Design review of a minibinder against a Nostocales anti-sigma factor antagonist

Target, an anti-sigma factor antagonist from Nostocales (possibly one domain of it): MTINTKTVAGVNIIEIADNNVDSRTVPDIQQEIFPLIESSNQLIIDLSQVSYMSSAGLRMLLSSYRKVTAKDGKIVVVGLSEQIKDTMSITGFLDFFECSENATTGLALFLEN

Starting design, a 69-residue minibinder: MREKVKEFIDKVREILRPDDKEMLEIYIERLKKKIKQMEKNSEVEFSPGLTKEELKIALEIFEKILEKI

This is the structural model for those sequences.
């Protein structure tokens, strides 16, 4: 399957199970992710299995950011490879996201007073 | 400085579709906000390798692109 999902403490954790997030895979992934975004204000996108992300994949992440922040939600990205992180950093898109090492550390970012 | 700014813009535009005005607006607003923060705190960064001045030039260019849409 293209994604694995679970909910922990009100946070929807969406793990992308495909190694490649590109124009061939994004339509199926997006079709599964966007309904979950619509129903949730607190999201973790887990990219630990993803080795390559094209511009289409980055656009999907930005669309997810837009949808979550439009309803004052919070989105955290975990498991970024160094290559994907570098691409996001160079373009300034990394600044849009709170990032963490894995889903466990990402969940901690939803705890604050 | 000009070549670095052009390369930055080209990379950003690979991700932002030319006809996605809303996403470009969101990016511009984030960039504006970050530049203001950089004026108050020199530790603030947006993109490694680009100075505040280079980012202001890029902002002007993104704003002109938005006007054409």
């Amino acid at each position: 399957m293209t994604i694995n999902t679970k909910t922990v403490a009100g946070v929807n954790i969406i793990e992308i199970a495909d190694n490649n997030v590109d124009s061939r895979t994004v339509p199926d992934i997006q079709q599964e992710i966007f309904p979950l975004i619509e129903s949730s204000n607190q999201l973790i996108i887990d990219l630990s299995q993803v080795s390559y992300m094209s511009s289409a994949g980055l656009r999907m992440l930005l669309s997810s950011y837009r949808k979550v922040t439009a309803k004052d939600g919070k989105i955290v990205v975990v498991g970024l490879s160094e290559q994907i992180k570098d691409t996001m950093s160079i373009t300034g898109f990394l600044d849009f996201f709170e990032c963490s090492e894995n889903a466990t550390t990402g969940l901690a970012l939803f705890l604050e007073n | 400085m000009r070549e670095k700014v052009k390369e930055f813009i080209d990379k950003v535009r690979e991700i932002l579709r030319p006809d996605d005005k809303e996403m470009l607006e969101i990016y511009i607003e984030r960039l504006k906000k970050k530049i203001k923060q950089m004026e108050k705190n020199s530790e603030v960064e947006f993109s490694p390798g680009l100075t505040k001045e280079e980012l202001k030039i890029a902002l002007e260019i993104f704003e002109k692109i938005l006007e054409k849409i």

The site was a mostly helical, largely hydrophobic surface. One stretch of the target contributed S55, L58, R59, L62, Y65 and R66, and another ran from M88 to F97. The binder's first helix laid F8, V12, I15 and L16 around target T91 and F93. Its second helix reached from target R66 to D95 and F96, and its loop at F46 to P48 lay beside target S89, I90 and G92. Below, residues numbered 55 or higher are the target's, and the rest are the binder's.

Every structure and outcome here was computed, and none was measured. Each step edited the incumbent, the best design up to then, and was compared with it.

The first step, F8->Y/I15->R/R30->Y, gave a poorer predicted binder. I15 had nestled against target S55, L58, T91 and F93, whereas arginine hydrogen-bonded to T87 in a shifted pose. Y8 only grazed the target, and Y30 traded the salt bridge with D95 for nonpolar contact. A charge may have suited the greasy spot at position 15 badly, though the edits could not be separated.

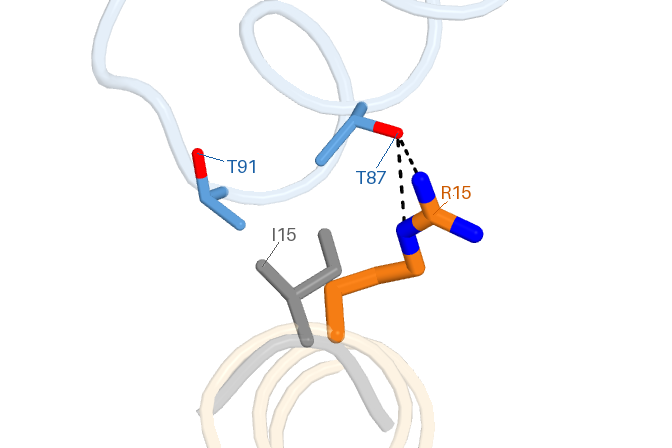
I15->R near target T87 and T91, with the old binder laid onto the new pose, the old side chain gray, the new one orange and target residues blue. Only one of the repeated predictions is pictured each time, with dashes for its possible hydrogen bonds; the text counts only contacts that most of the models share.

L16->I/M23->A/I26->W/R30->N made a better predicted binder and became the incumbent. On the second helix, I26 had touched only target R66, but tryptophan spread across L62, Y65, R66, F93, F96 and F97. I16 added contact with L62, while A23 largely withdrew from it. N30 rested on F96 without arginine's bonds to Y65 and D95. A broad ring filling an aromatic patch was the likeliest source of the gain, although no edit was tested alone.

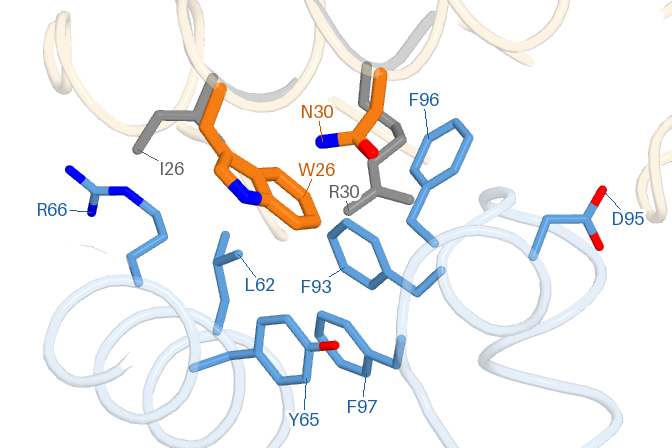
I26->W and R30->N with target L62, Y65, R66, F93, D95, F96 and F97.

With R17->Q/N30->I/F46->Y, the design was a far poorer predicted binder. Each new side chain kept its predecessor's partners, and Q17 even removed a positive charge near target R59. Yet W26 lost F93, F96 and F97, which suggested that edits elsewhere could unseat the tryptophan.

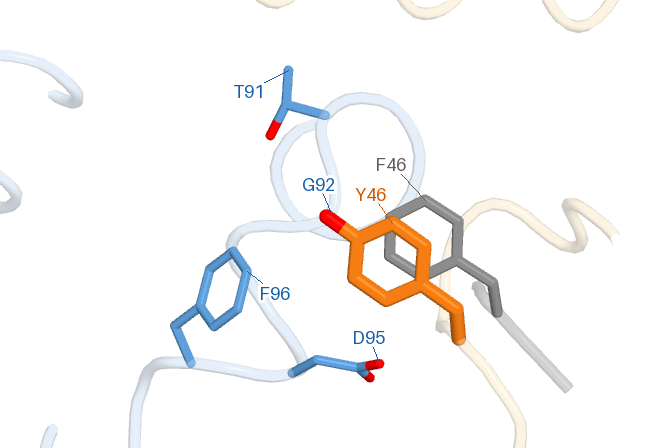
F46->Y with target T91, G92, D95 and F96.

V12->L/N30->T/S47->G also produced a much poorer predicted binder. The loop's S47 had hydrogen-bonded to target S89 and D95, and glycine kept only a backbone bond to D95. L12 met F93 instead of T91, while I16 and W26 both lost F93. T30 stayed on F96, but W26 left it. A looser loop and crowding by the larger leucine were both plausible causes.

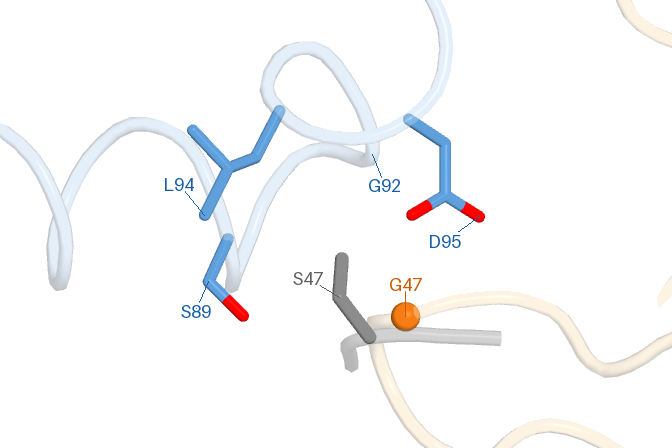
S47->G with target S89, G92, L94 and D95.

Next came F8->L/I15->Q/D20->Y/P48->W, a far poorer predicted binder that could not be placed reliably on the target. The edits removed the F8 ring from target T91, made position 15 polar beside L58 and F93, and put a large ring where proline had met I90 and G92. D20 had scarcely been involved. Without a dependable pose, the cause stayed open.

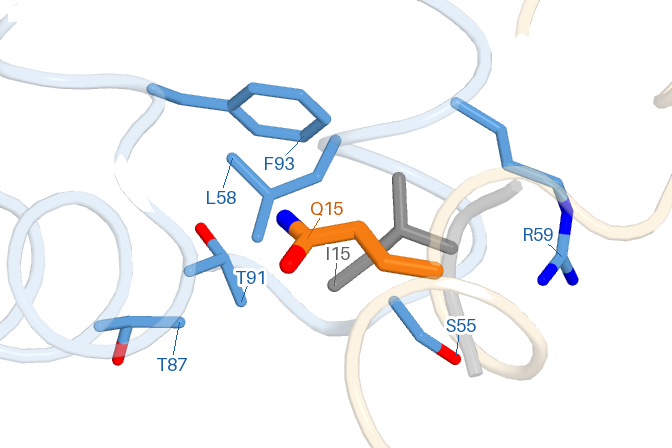
I15->Q among target S55, L58, R59, T87, T91 and F93, with the variant laid onto the earlier design's pose.

The single edit F46->W yielded a poorer predicted binder. Tryptophan lay against target G92, D95 and F96 just as phenylalanine had, so the contacts did not explain the result. The larger ring may have fitted less comfortably.

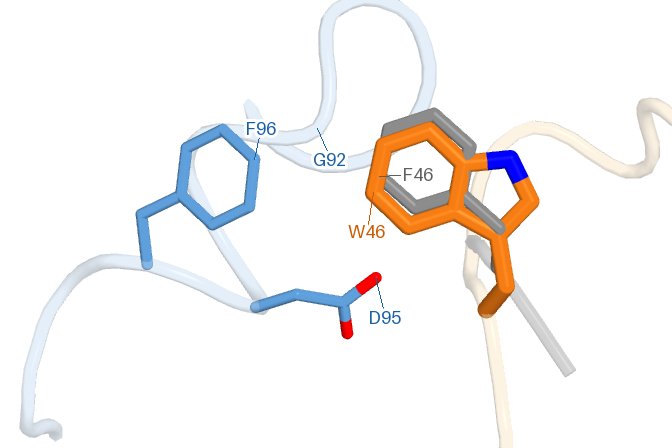
F46->W with target G92, D95 and F96.

A23->G/W26->K/P48->E left a far poorer predicted binder, with no trustworthy pose. Lysine replaced the ring that had covered the target's aromatic patch and brought like charge toward R66. Glycine tends to weaken a helix, and glutamate put a charge where proline had touched I90. Any of these could have contributed.

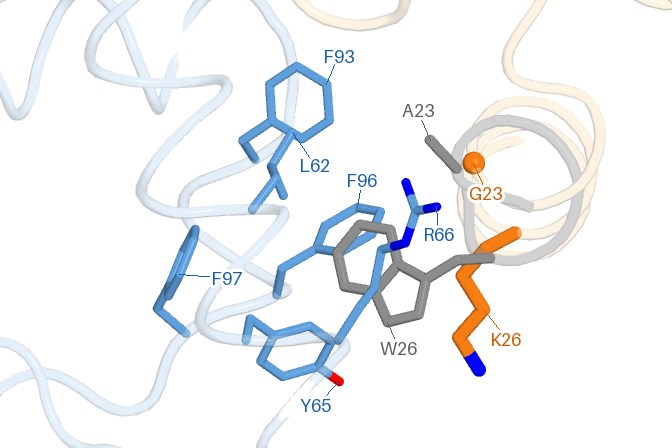
W26->K and A23->G with target L62, Y65, R66, F93, F96 and F97.

After R17->Y/A23->W/N30->F, the design was again a much poorer predicted binder. W23 reached target R59, L62, S63 and R66, far more than alanine had. However, E14 and I15 lost their hold on R59, I16 lost L62, and Y17 only brushed R59. F30 remained on F96. The bulk at position 23 may have displaced the first helix.

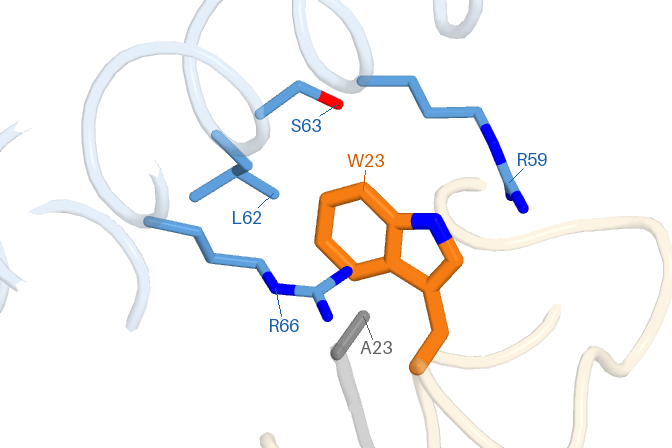
A23->W with target R59, L62, S63 and R66.

I15->E/A23->Y/N30->L/L31->Y was a far poorer predicted binder. Glutamate left the hollow formed by target S55, L58, R59 and F93 and touched T91 instead. Y23 leaned on R59, Y31 traded F96 for a hydrogen bond to the T91 backbone, and L30 spread onto L62, Y65 and F93. Meanwhile I16 lost L62 and F93, and W26 lost Y65. The new contacts seemed to come at the expense of better ones.

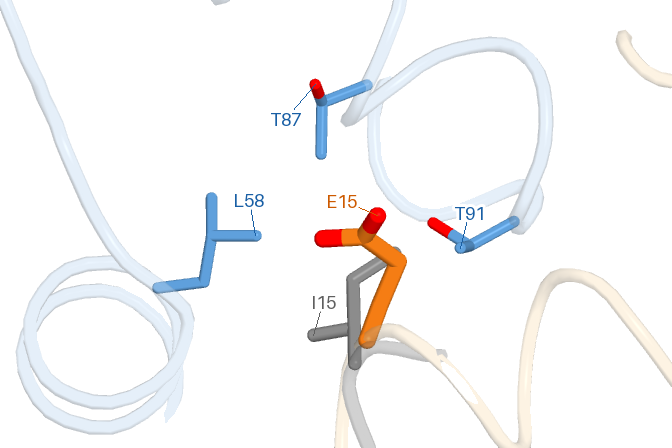
I15->E near target L58, T87 and T91, with the old binder laid onto the new pose.

On its own, I15->M made a poorer predicted binder. Methionine kept target S55, L58 and F93 but lost R59. Hydrophobicity alone was apparently not enough here, and a compact, branched side chain probably fitted better than a long, flexible one.

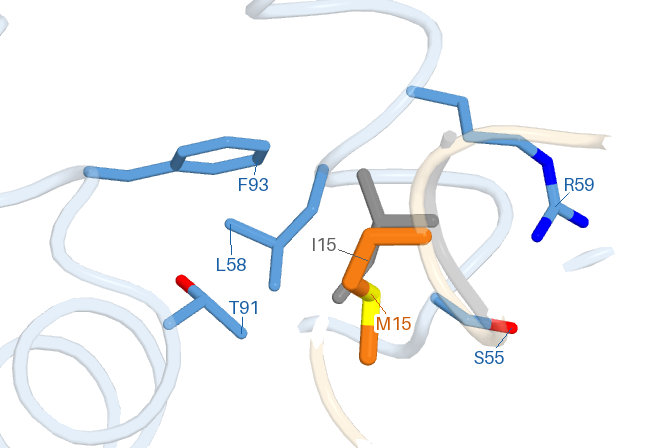
I15->M with target S55, L58, R59, T91 and F93.

M1->S/I15->V/R17->G gave a better predicted binder and was carried forward. Valine kept isoleucine's partners, and its backbone hydrogen-bonded to target R59. G17 made no lasting contact, but it removed the like charge beside R59. Position 1 stayed clear of the target, and I16 lost L62 and F93. A snugger fit at 15, relief of repulsion at 17, or both could explain the gain.

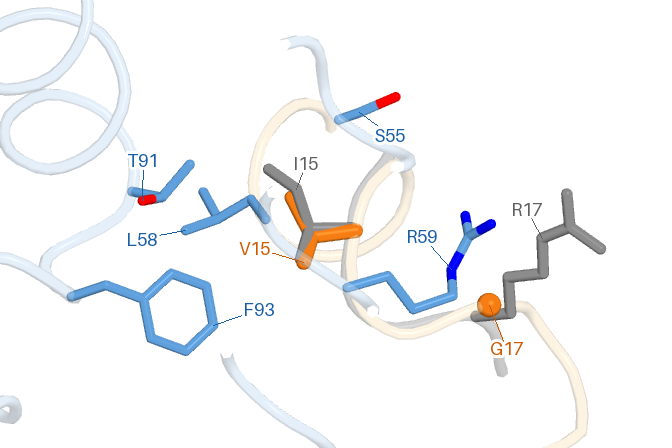
I15->V and R17->G with target S55, L58, R59, T91 and F93.

F46->Y, this time alone, resulted in a poorer predicted binder. The ring still met target G92, D95 and F96, but W26 lost F93 and F97, and S47 lost a hydrogen bond to the S89 backbone. As with tryptophan, enlarging this ring did not pay, perhaps because the extra hydroxyl shifted how the binder sat.

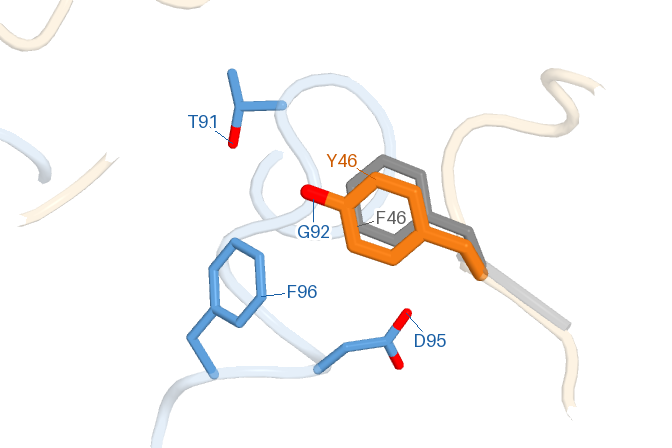
F46->Y with target T91, G92, D95 and F96.

A far poorer predicted binder came from F8->M/V12->E/I16->L/P48->V, and its placement was too uncertain to read. F8 and V12 had both covered target T91, so a charge at 12 may have been costly. I16 had been marginal, and P48 had rested on I90 and G92. No single edit could be blamed.

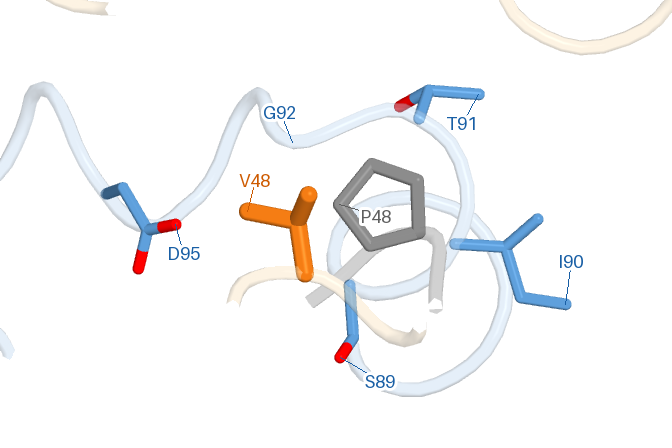
P48->V with target S89, I90, T91, G92 and D95.

Restoring methionine with A23->M made the design a poorer predicted binder. Alanine had by now settled against target R66. Methionine reached L62 and S63 instead, and D20 gained R59, but W26 lost F93 and F97. This suggested that a small residue at 23 left the tryptophan room to seat itself.

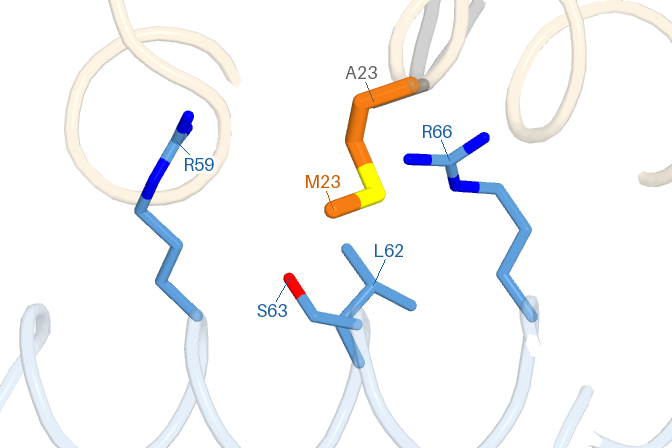
A23->M with target R59, L62, S63 and R66.

P48->A produced a better predicted binder, the new incumbent. Proline had touched target I90 and G92. Alanine kept I90 and formed a backbone-to-backbone hydrogen bond with S89. Proline has no amide hydrogen to donate, so freeing that group probably helped. Larger residues also have one but had appeared only in poorer, multiply edited designs, so small size may have mattered too.

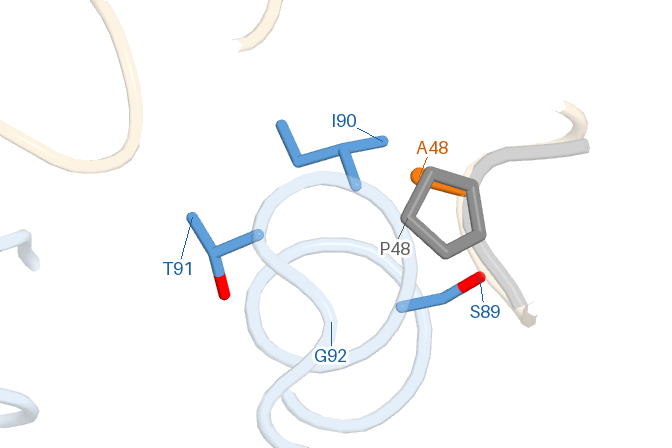
P48->A with target S89, I90, T91 and G92.

V15->I/A23->G/K32->R led to a poorer predicted binder. Isoleucine kept valine's partners but lost the backbone bond to target R59, and G23 barely reached R66. Position 32 remained out of contact. I16 regained F93 and D20 formed a salt bridge with R66, evidently without making up the difference.

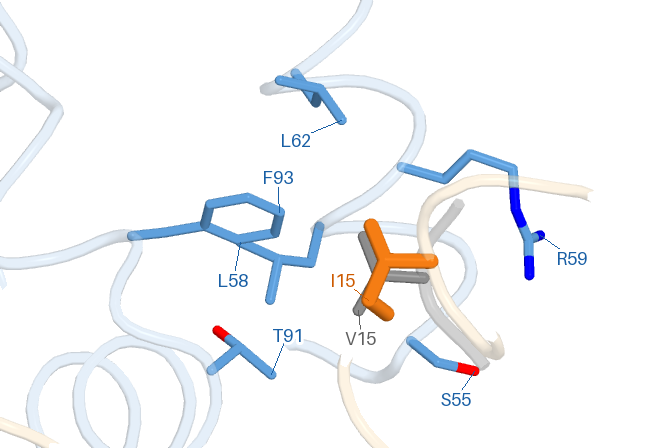
V15->I with target S55, L58, R59, L62, T91 and F93.

The step F8->Y/V12->Q/S47->L gave a much poorer predicted binder, for which no reliable pose emerged. It added polar groups to both residues covering target T91 and removed the serine hydroxyl that had bonded to S89 and D95. Either change could have undermined the interface.

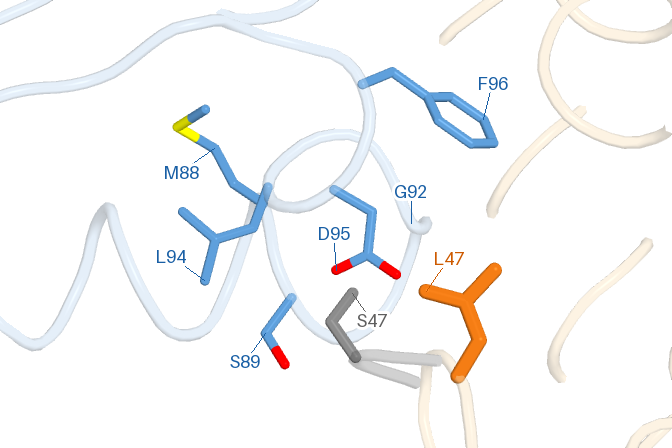
S47->L among target M88, S89, G92, L94, D95 and F96, with the variant laid onto the earlier design's pose.

N30->Y was a poorer predicted binder. Tyrosine kept target F96 and added a hydrogen bond to the G92 backbone, and E14 gained one to S55. But A23 lost R66, and W26 again lost F93 and F97. The new bonds seemed to be worth less than a well-seated tryptophan.

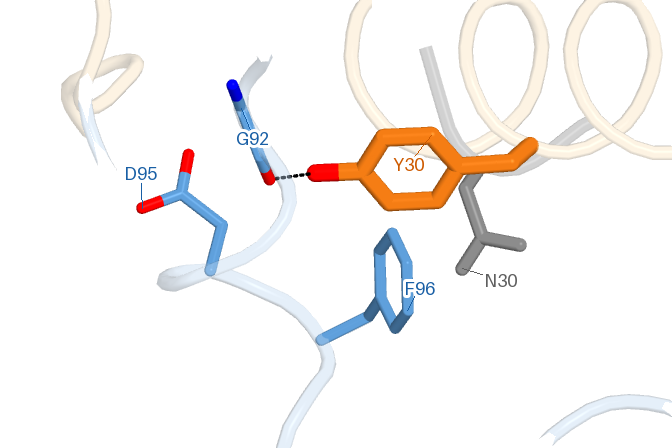
N30->Y with target G92, D95 and F96.

The best design overall was therefore the one made by P48->A. It carried M1->S/I15->V/L16->I/R17->G/M23->A/I26->W/R30->N/P48->A and was a far better predicted binder than the start, with a confidently modelled interface.

Final design: SREKVKEFIDKVREVIGPDDKEALEWYIENLKKKIKQMEKNSEVEFSAGLTKEELKIALEIFEKILEKI

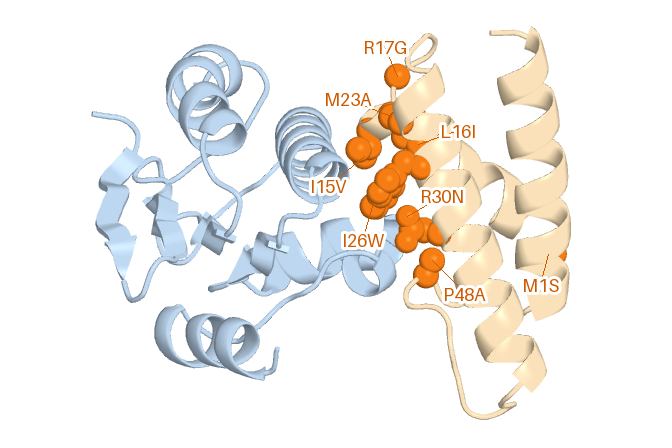
The whole final complex, with the target pale blue, the binder pale orange and the side chains that differ from the start as orange spheres.

The predictions favored a large aromatic at binder position 26, covering target L62, Y65, R66, F93, F96 and F97, with alanine at 23 and asparagine at 30 beside it. At 15 they favored a compact, branched hydrophobic residue against S55, L58, R59 and F93, with valine in the best design. In the loop they favored phenylalanine at 46, serine at 47 bonding to S89 and D95, and alanine at 48 pairing with the S89 backbone. F8 and V12 stayed on T91, though neither was tested alone. Y27, lying on F93 and F96, and the salt bridges from E22 to R66 and K34 to D95 were never edited.

The predictions disfavored bulk at 23, tyrosine at 30, larger rings at 46 and methionine at 15. Less certainly, because the edits came in groups, they also disfavored polar or charged residues at 12, 15 and 26, and a positive charge at 17 beside target R59. Added contacts were a poor bargain in these models when they drew W26 away from the target's phenylalanines.